Mutating a nanobody against coiled-coil-helix-coiled-coil-helix domain-containing protein 7

The target was coiled-coil-helix-coiled-coil-helix domain-containing protein 7 from Entelegynae, or possibly one domain of it.

Target sequence: MTTNFHQISNSEKFDEAKAQFKERVIRLNPCHKERDLSLNCLDEYYYARDKCQPYFDNYNNCRRFWGFVTKQRRKEGIKPHLPEPEDRDKVKAQYLPRYKP

Starting nanobody, numbered sequentially along the chain: EVQLVESGGGVVQPGGSLRLSCAASGFTLSDYNSYWYRQAAGIERELIASITSGGSTRYVDSVKGRFTISRDNSENTMYLQMNSLRAEDTGLYYCASLPLGGTVSLFPFRLYWGQGTLVTVSS

All structures and shifts in binding described here came from computation, and none was measured.

Step 1. G102A/F109M altered the binder's CDR3, where G102 grazed target N58 and F109 lay against target P54, Y55 and N58. Predicted affinity was essentially unchanged, and the starting design was retained. The variant could not be placed reliably, so whether methionine took over the ring's contacts remained unclear.

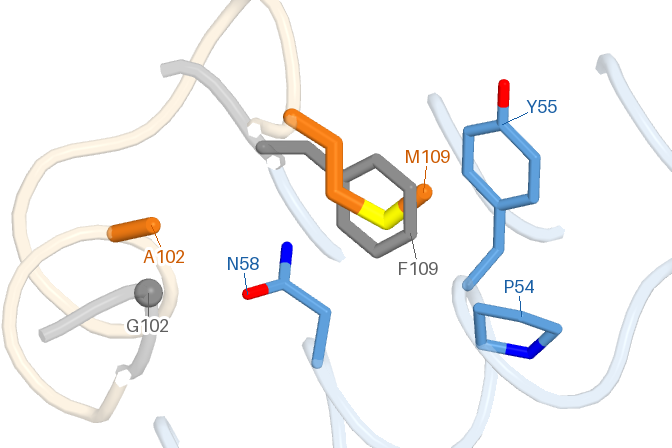
G102A/F109M beside target P54, Y55 and N58, with old side chains in gray, new ones in orange and target residues in blue. The close-ups each come from a single predicted structure, whose polar contacts are dashed; some don't hold up in repeat predictions, and the text doesn't count them.

Step 2. T103A/P108I replaced a threonine resting on target N61 and a proline with no lasting contact. Predicted affinity increased, and this became the best design so far. The binder shifted, with I108 packing against target K33, E34 and L37 and making a backbone hydrogen bond to target N58, while A103 only brushed target K92 and L96. Isoleucine offers more hydrophobic surface than proline and frees a backbone NH, which may have helped, although neither mutation was tested alone.

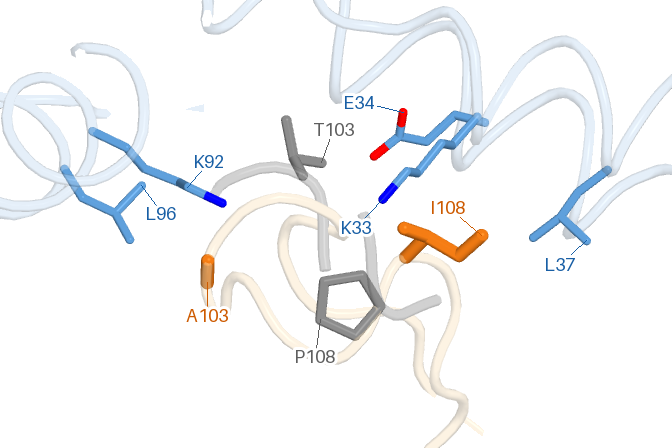
T103A/P108I with target K33, E34, L37, K92 and L96, the old binder laid onto the new pose.

Step 3. In R58Q/S105P, the CDR2 arginine had packed against and hydrogen-bonded to target Q53, and the CDR3 serine had lightly touched target D89 and K92. By the model, the variant was far less likely to bind. No dependable pose emerged. Glutamine may have lacked the reach of arginine, or proline may have strained the loop.

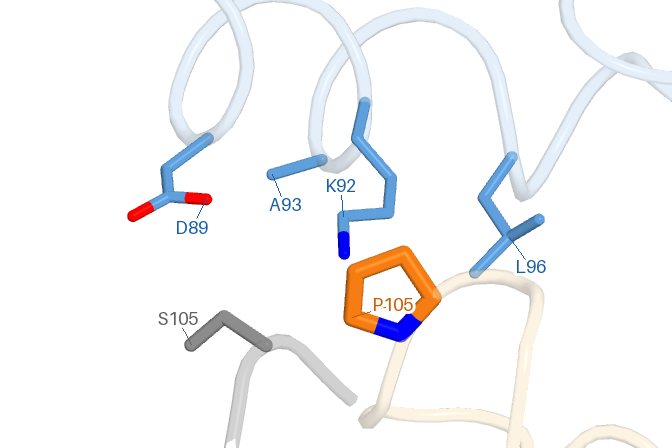
S105P laid onto the earlier pose, near target D89, K92, A93 and L96.

Step 4. N33R/S53G/I108Y involved all three CDRs. Binder N33 had hydrogen-bonded to target D57, binder S53 had no regular partner, and I108 had lain on target K33, E34 and L37. These mutations were expected to reduce affinity greatly. The binding geometry was uncertain, but arginine and tyrosine may have been too large for their sites, however attractive a positive charge near D57 looked.

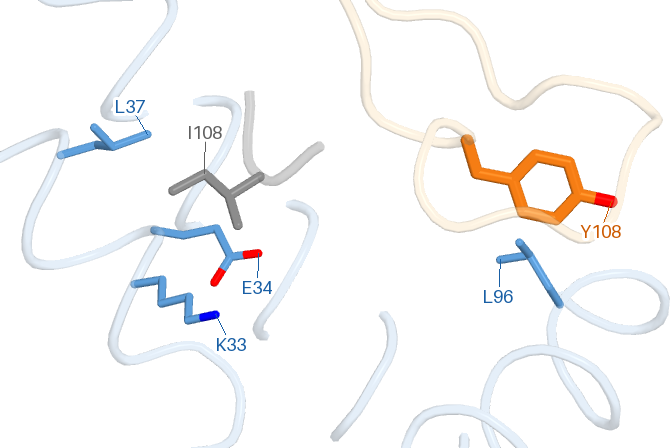
I108Y laid onto the earlier pose, with target K33, E34, L37 and L96.

Step 5. P99L/R110A changed two CDR3 residues with little direct role: P99 skimmed target N61, and R110 made no consistent contact. The result was more likely to bind, by the model, and both mutations joined T103A/P108I in the best design so far. Neither new side chain held on to the target, but the pose moved. Binder Y32, A103 and F107 gained packing on target P101, A93 and K33, respectively, while I108 left target K33, L37 and N58. The benefit was probably indirect, through a change in loop shape or the removal of a positive charge.

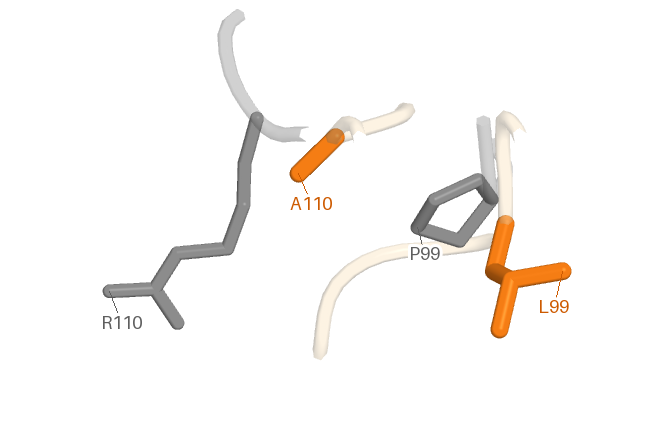
P99L/R110A, with no target residue close enough to be drawn.

Step 6. A103T/F109M restored threonine where alanine now sat on target A93, and removed a ring that now met target N61. Predicted affinity decreased sharply, and the model settled on no clear pose. F109M had been part of a neutral pair in step 1, so either the ring mattered more in the new arrangement or threonine no longer fitted, or both.

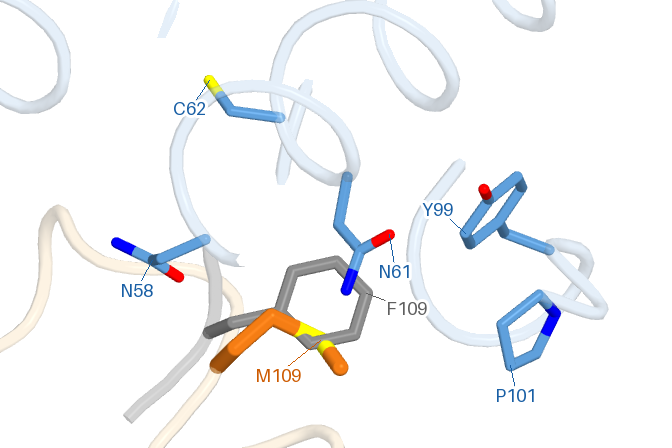
F109M among target N58, N61, C62, Y99 and P101.

Step 7. S50R/A103G enlarged a CDR2 serine at the edge of target Q53 and deleted the methyl group resting on target A93. The pair was expected to reduce affinity substantially. Binder R50 packed on Q53 and formed a salt bridge with target D57, but G103 had no stable contact, and binder L47 and I108 lost target K51 and C62, respectively. Accommodating the arginine may have cost more than its salt bridge returned.

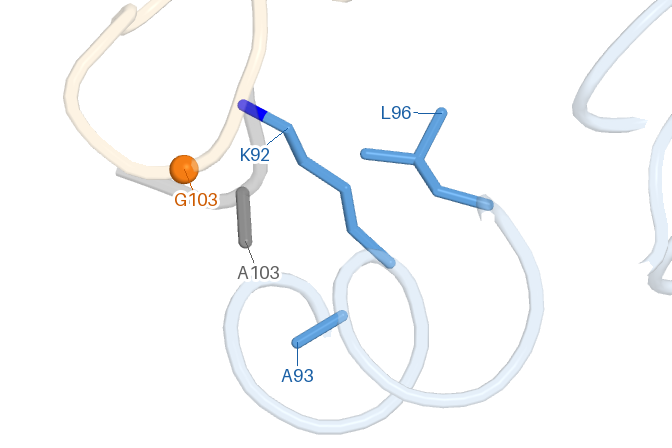
A103G beside target K92, A93 and L96.

Step 8. D31K/Y35R put two positive charges into CDR1, where D31 just reached target P101 and Y35 packed on target P54 while hydrogen-bonding to target D57. The model rated this variant much less likely to bind and could not place it with confidence. Arginine probably substituted poorly for a ring lying against proline, though the charge reversal at binder position 31 could also have contributed.

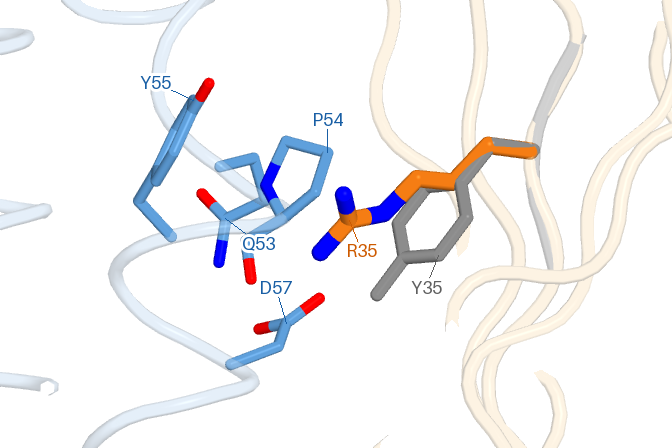
Y35R laid onto the earlier pose, with target Q53, P54, Y55 and D57.

Step 9. Y35F/A103L/S105F removed the hydroxyl directed at target D57, enlarged the alanine on target A93, and replaced a serine that had a backbone hydrogen bond to target K92. A large decrease in predicted affinity followed. Without a trustworthy structure, the missing hydroxyl and crowding in CDR3 were both plausible causes.

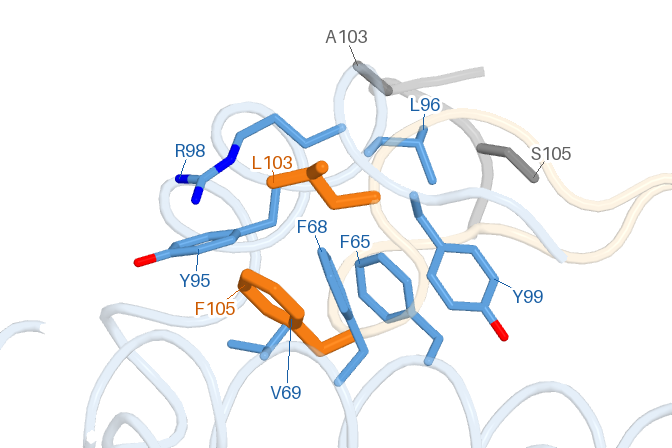
A103L/S105F laid onto the earlier pose, near target F65, F68, V69, Y95, L96, R98 and Y99.

Step 10. A103T/I108P reversed step 2. By now A103 lay on target A93, and I108 nestled among target C62, F65, W66 and K92. Predicted affinity decreased. T103 found no steady partner, and P108 kept only C62 and F65, suggesting that isoleucine filled this largely hydrophobic patch more completely.

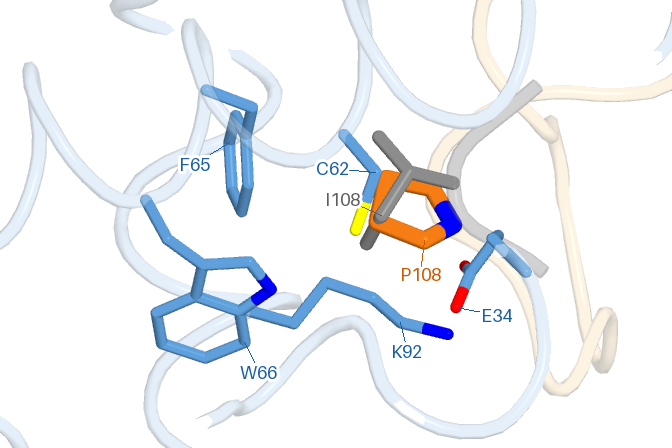
I108P with target E34, C62, F65, W66 and K92.

Step 11. S50L/A103S/S105Q changed the residues that grazed target Q53, packed on target A93 and made a backbone hydrogen bond to target K92, respectively. Together they were expected to reduce affinity severely. The pose shifted, with binder L50 packing on Q53 and binder R58 gaining a salt bridge to target D50. However, S103 and Q105 did not keep the A93 packing or the K92 bond, and I108 left target C62. Those CDR3 losses apparently outweighed the gains.

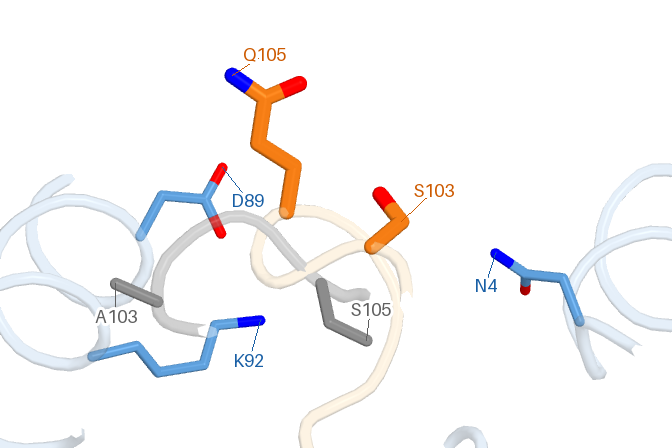
A103S/S105Q with target N4, D89 and K92, the old binder laid onto the new pose.

Step 12. A103W/F109H exchanged the alanine on target A93 for tryptophan and the phenylalanine on target N61 for histidine. Binding became far less likely, by the model, and no convincing pose was found. An indole may not have fitted where a methyl had, and histidine offered a smaller, more polar packing surface.

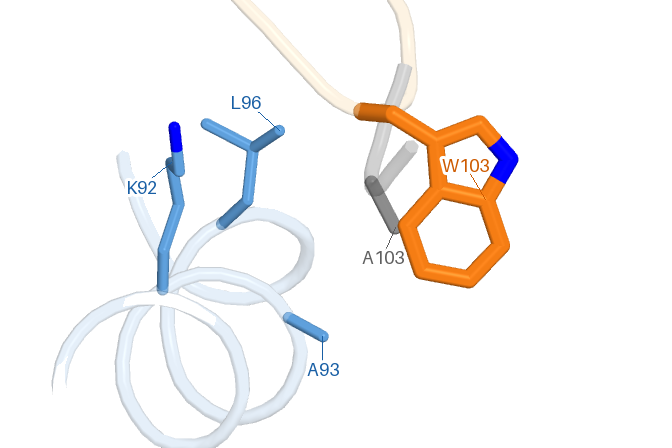
A103W beside target K92, A93 and L96.

Step 13. Y35V/R58Y replaced the tyrosine engaging target P54 and D57 and the arginine lying along target Q53. Predicted affinity fell steeply. The complex was too uncertain to interpret, but valine has neither a ring nor a hydroxyl, so it probably gave up both of Y35's interactions.

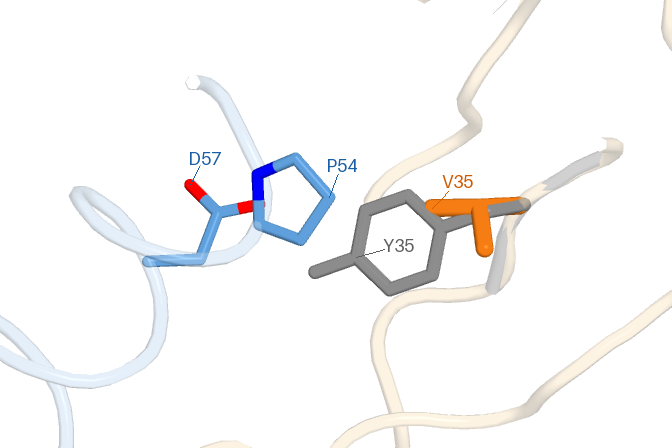
Y35V laid onto the earlier pose, with target P54 and D57.

Step 14. R58N/A103T/I108L altered the side chains packing on target Q53, on target A93 and on the patch around target F65. This variant was less likely to bind, by the model. Binder N58 hydrogen-bonded to target D50, but T103 made no lasting contact, and L108 kept target F65 and K92 while losing C62 and W66. Binder L100 also left target Y99, and S105 lost its bond to K92. Side-chain shape at binder position 108 seemed to matter, although A103T confounded the comparison, as in step 10.

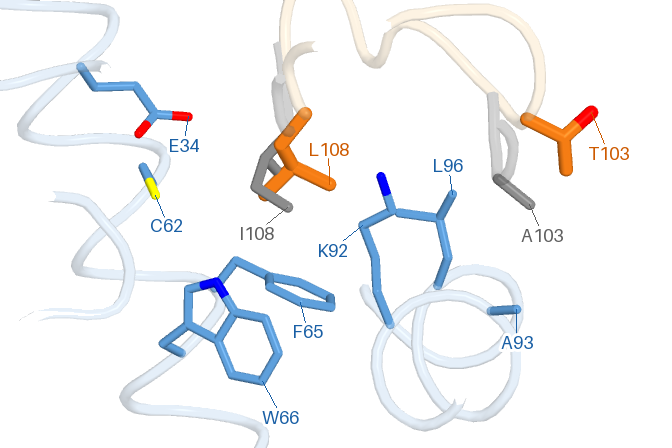
A103T/I108L with target E34, C62, F65, W66, K92, A93 and L96.

Step 15. L98Y/G102I added bulk to CDR3, where L98 rested on target D57 and N58 and G102 brushed target K92 and L96. The mutations were expected to reduce affinity markedly. Y98 packed on target P54 and N58 and hydrogen-bonded to the P54 backbone, but did not keep the contact with D57, which also lost its hydrogen bond from binder N33. I102 gained nothing. Disturbing the arrangement around D57 was a likely cost.

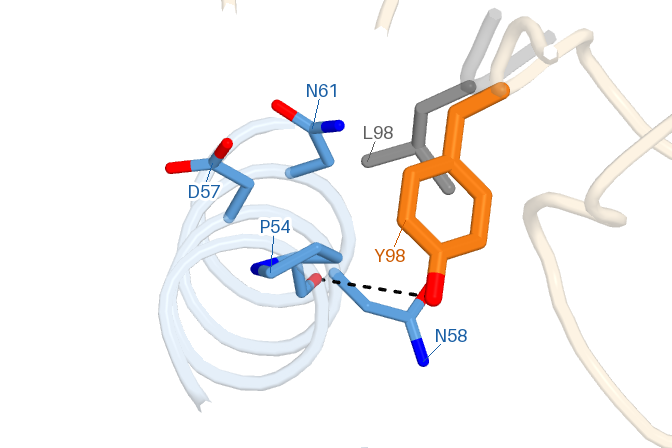
L98Y among target P54, D57, N58 and N61.

Step 16. Y32I/S50K/I108V changed the tyrosine on target P101, the serine near target Q53 and the isoleucine in the hydrophobic patch. Predicted affinity dropped a long way. Binder K50 hydrogen-bonded to Q53 and formed a salt bridge with target D57, but I32 lost P101, and V108 lost target W66 and K92 despite a new backbone hydrogen bond to target E34. As in step 7, added polar contacts seemed unable to repay lost packing.

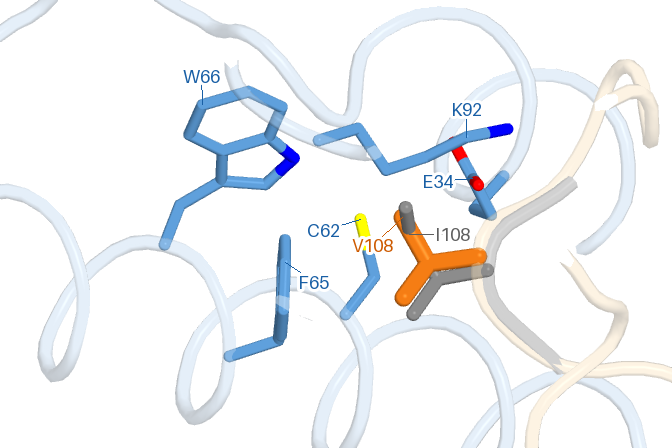
I108V with target E34, C62, F65, W66 and K92.

Step 17. Y35I/L100Y took the tyrosine away from target P54 and D57 and introduced one where leucine touched target Y99. By the model, the variant was much less likely to bind, and its placement was unresolved. Every replacement of binder Y35 had ended this way, which pointed to that tyrosine, though it was never mutated alone.

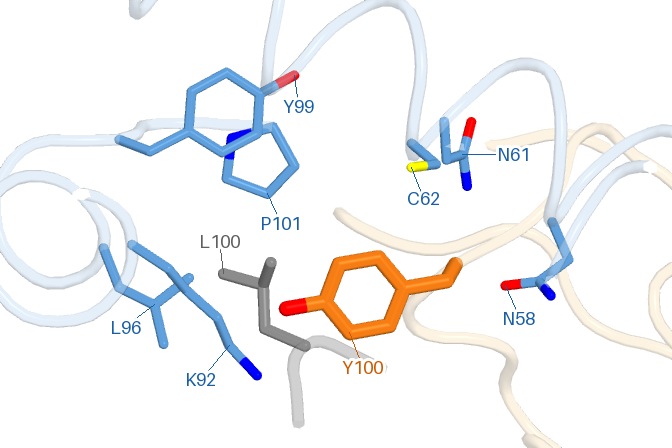
L100Y laid onto the earlier pose, near target N58, N61, C62, K92, L96, Y99 and P101.

Step 18. G101N/A103G/L106G reworked the middle of CDR3, where G101 skimmed target L96, A103 packed on target A93 and L106 lay against target K33. The combination was expected to enhance affinity and was carried forward. Binder N101, G103 and F107 each gained a backbone hydrogen bond to target K92, while G106 only grazed target E34 and D89. The glycines may have let the loop close around that lysine. A103G had also been part of the large loss in step 7, so the accompanying mutations evidently mattered.

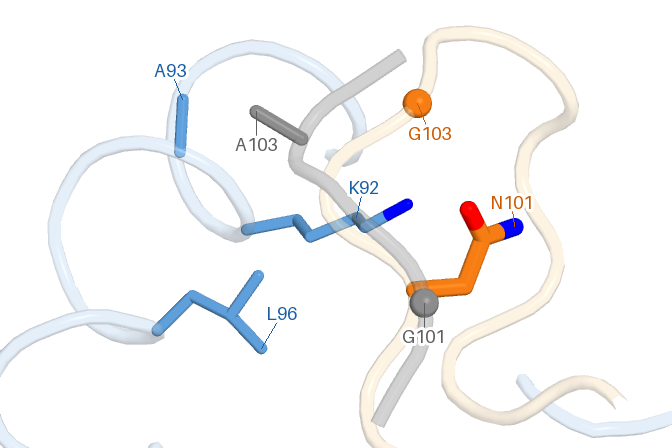
G101N/A103G beside target K92, A93 and L96.

The best design overall combined steps 2, 5 and 18, differing from the start by P99L/G101N/T103G/L106G/P108I/R110A. Its predicted affinity was far higher than that of the starting nanobody, and its interface was modelled with confidence.

Final sequence: EVQLVESGGGVVQPGGSLRLSCAASGFTLSDYNSYWYRQAAGIERELIASITSGGSTRYVDSVKGRFTISRDNSENTMYLQMNSLRAEDTGLYYCASLLLNGGVSGFIFALYWGQGTLVTVSS

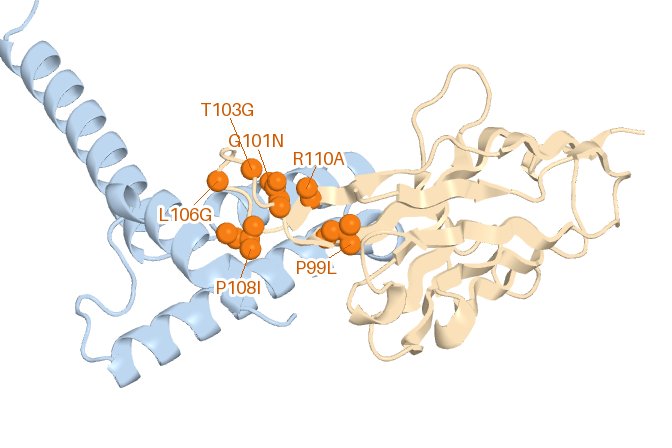
The final complex, with the target in pale blue, the binder in pale orange and side chains that differ from the start as orange spheres.

The predictions favored a binder that preserved its contacts around target P54 and D57: a tyrosine at binder position 35 supplying both ring and hydroxyl, a compact hydrogen-bonding asparagine at 33, and leucine at 98. Around these, binder R58 lay along target Q53, framework L47 covered target K51 and P54, F109 met target N61, and Y32 and L100 held the target's C-terminal tail. In CDR3, the model preferred isoleucine at 108 against target F65 and W66, with F107 on target K33, E34 and L37, and a glycine-rich loop containing N101 that made backbone hydrogen bonds to target K92.

The predictions disfavored variants that replaced binder Y35 or R58, enlarged S50, put bulky residues at 103, or exchanged I108 for proline, leucine, valine or tyrosine. New salt bridges did not rescue variants that lost packing elsewhere. Since every step combined mutations, each of these preferences for a single position remained an inference.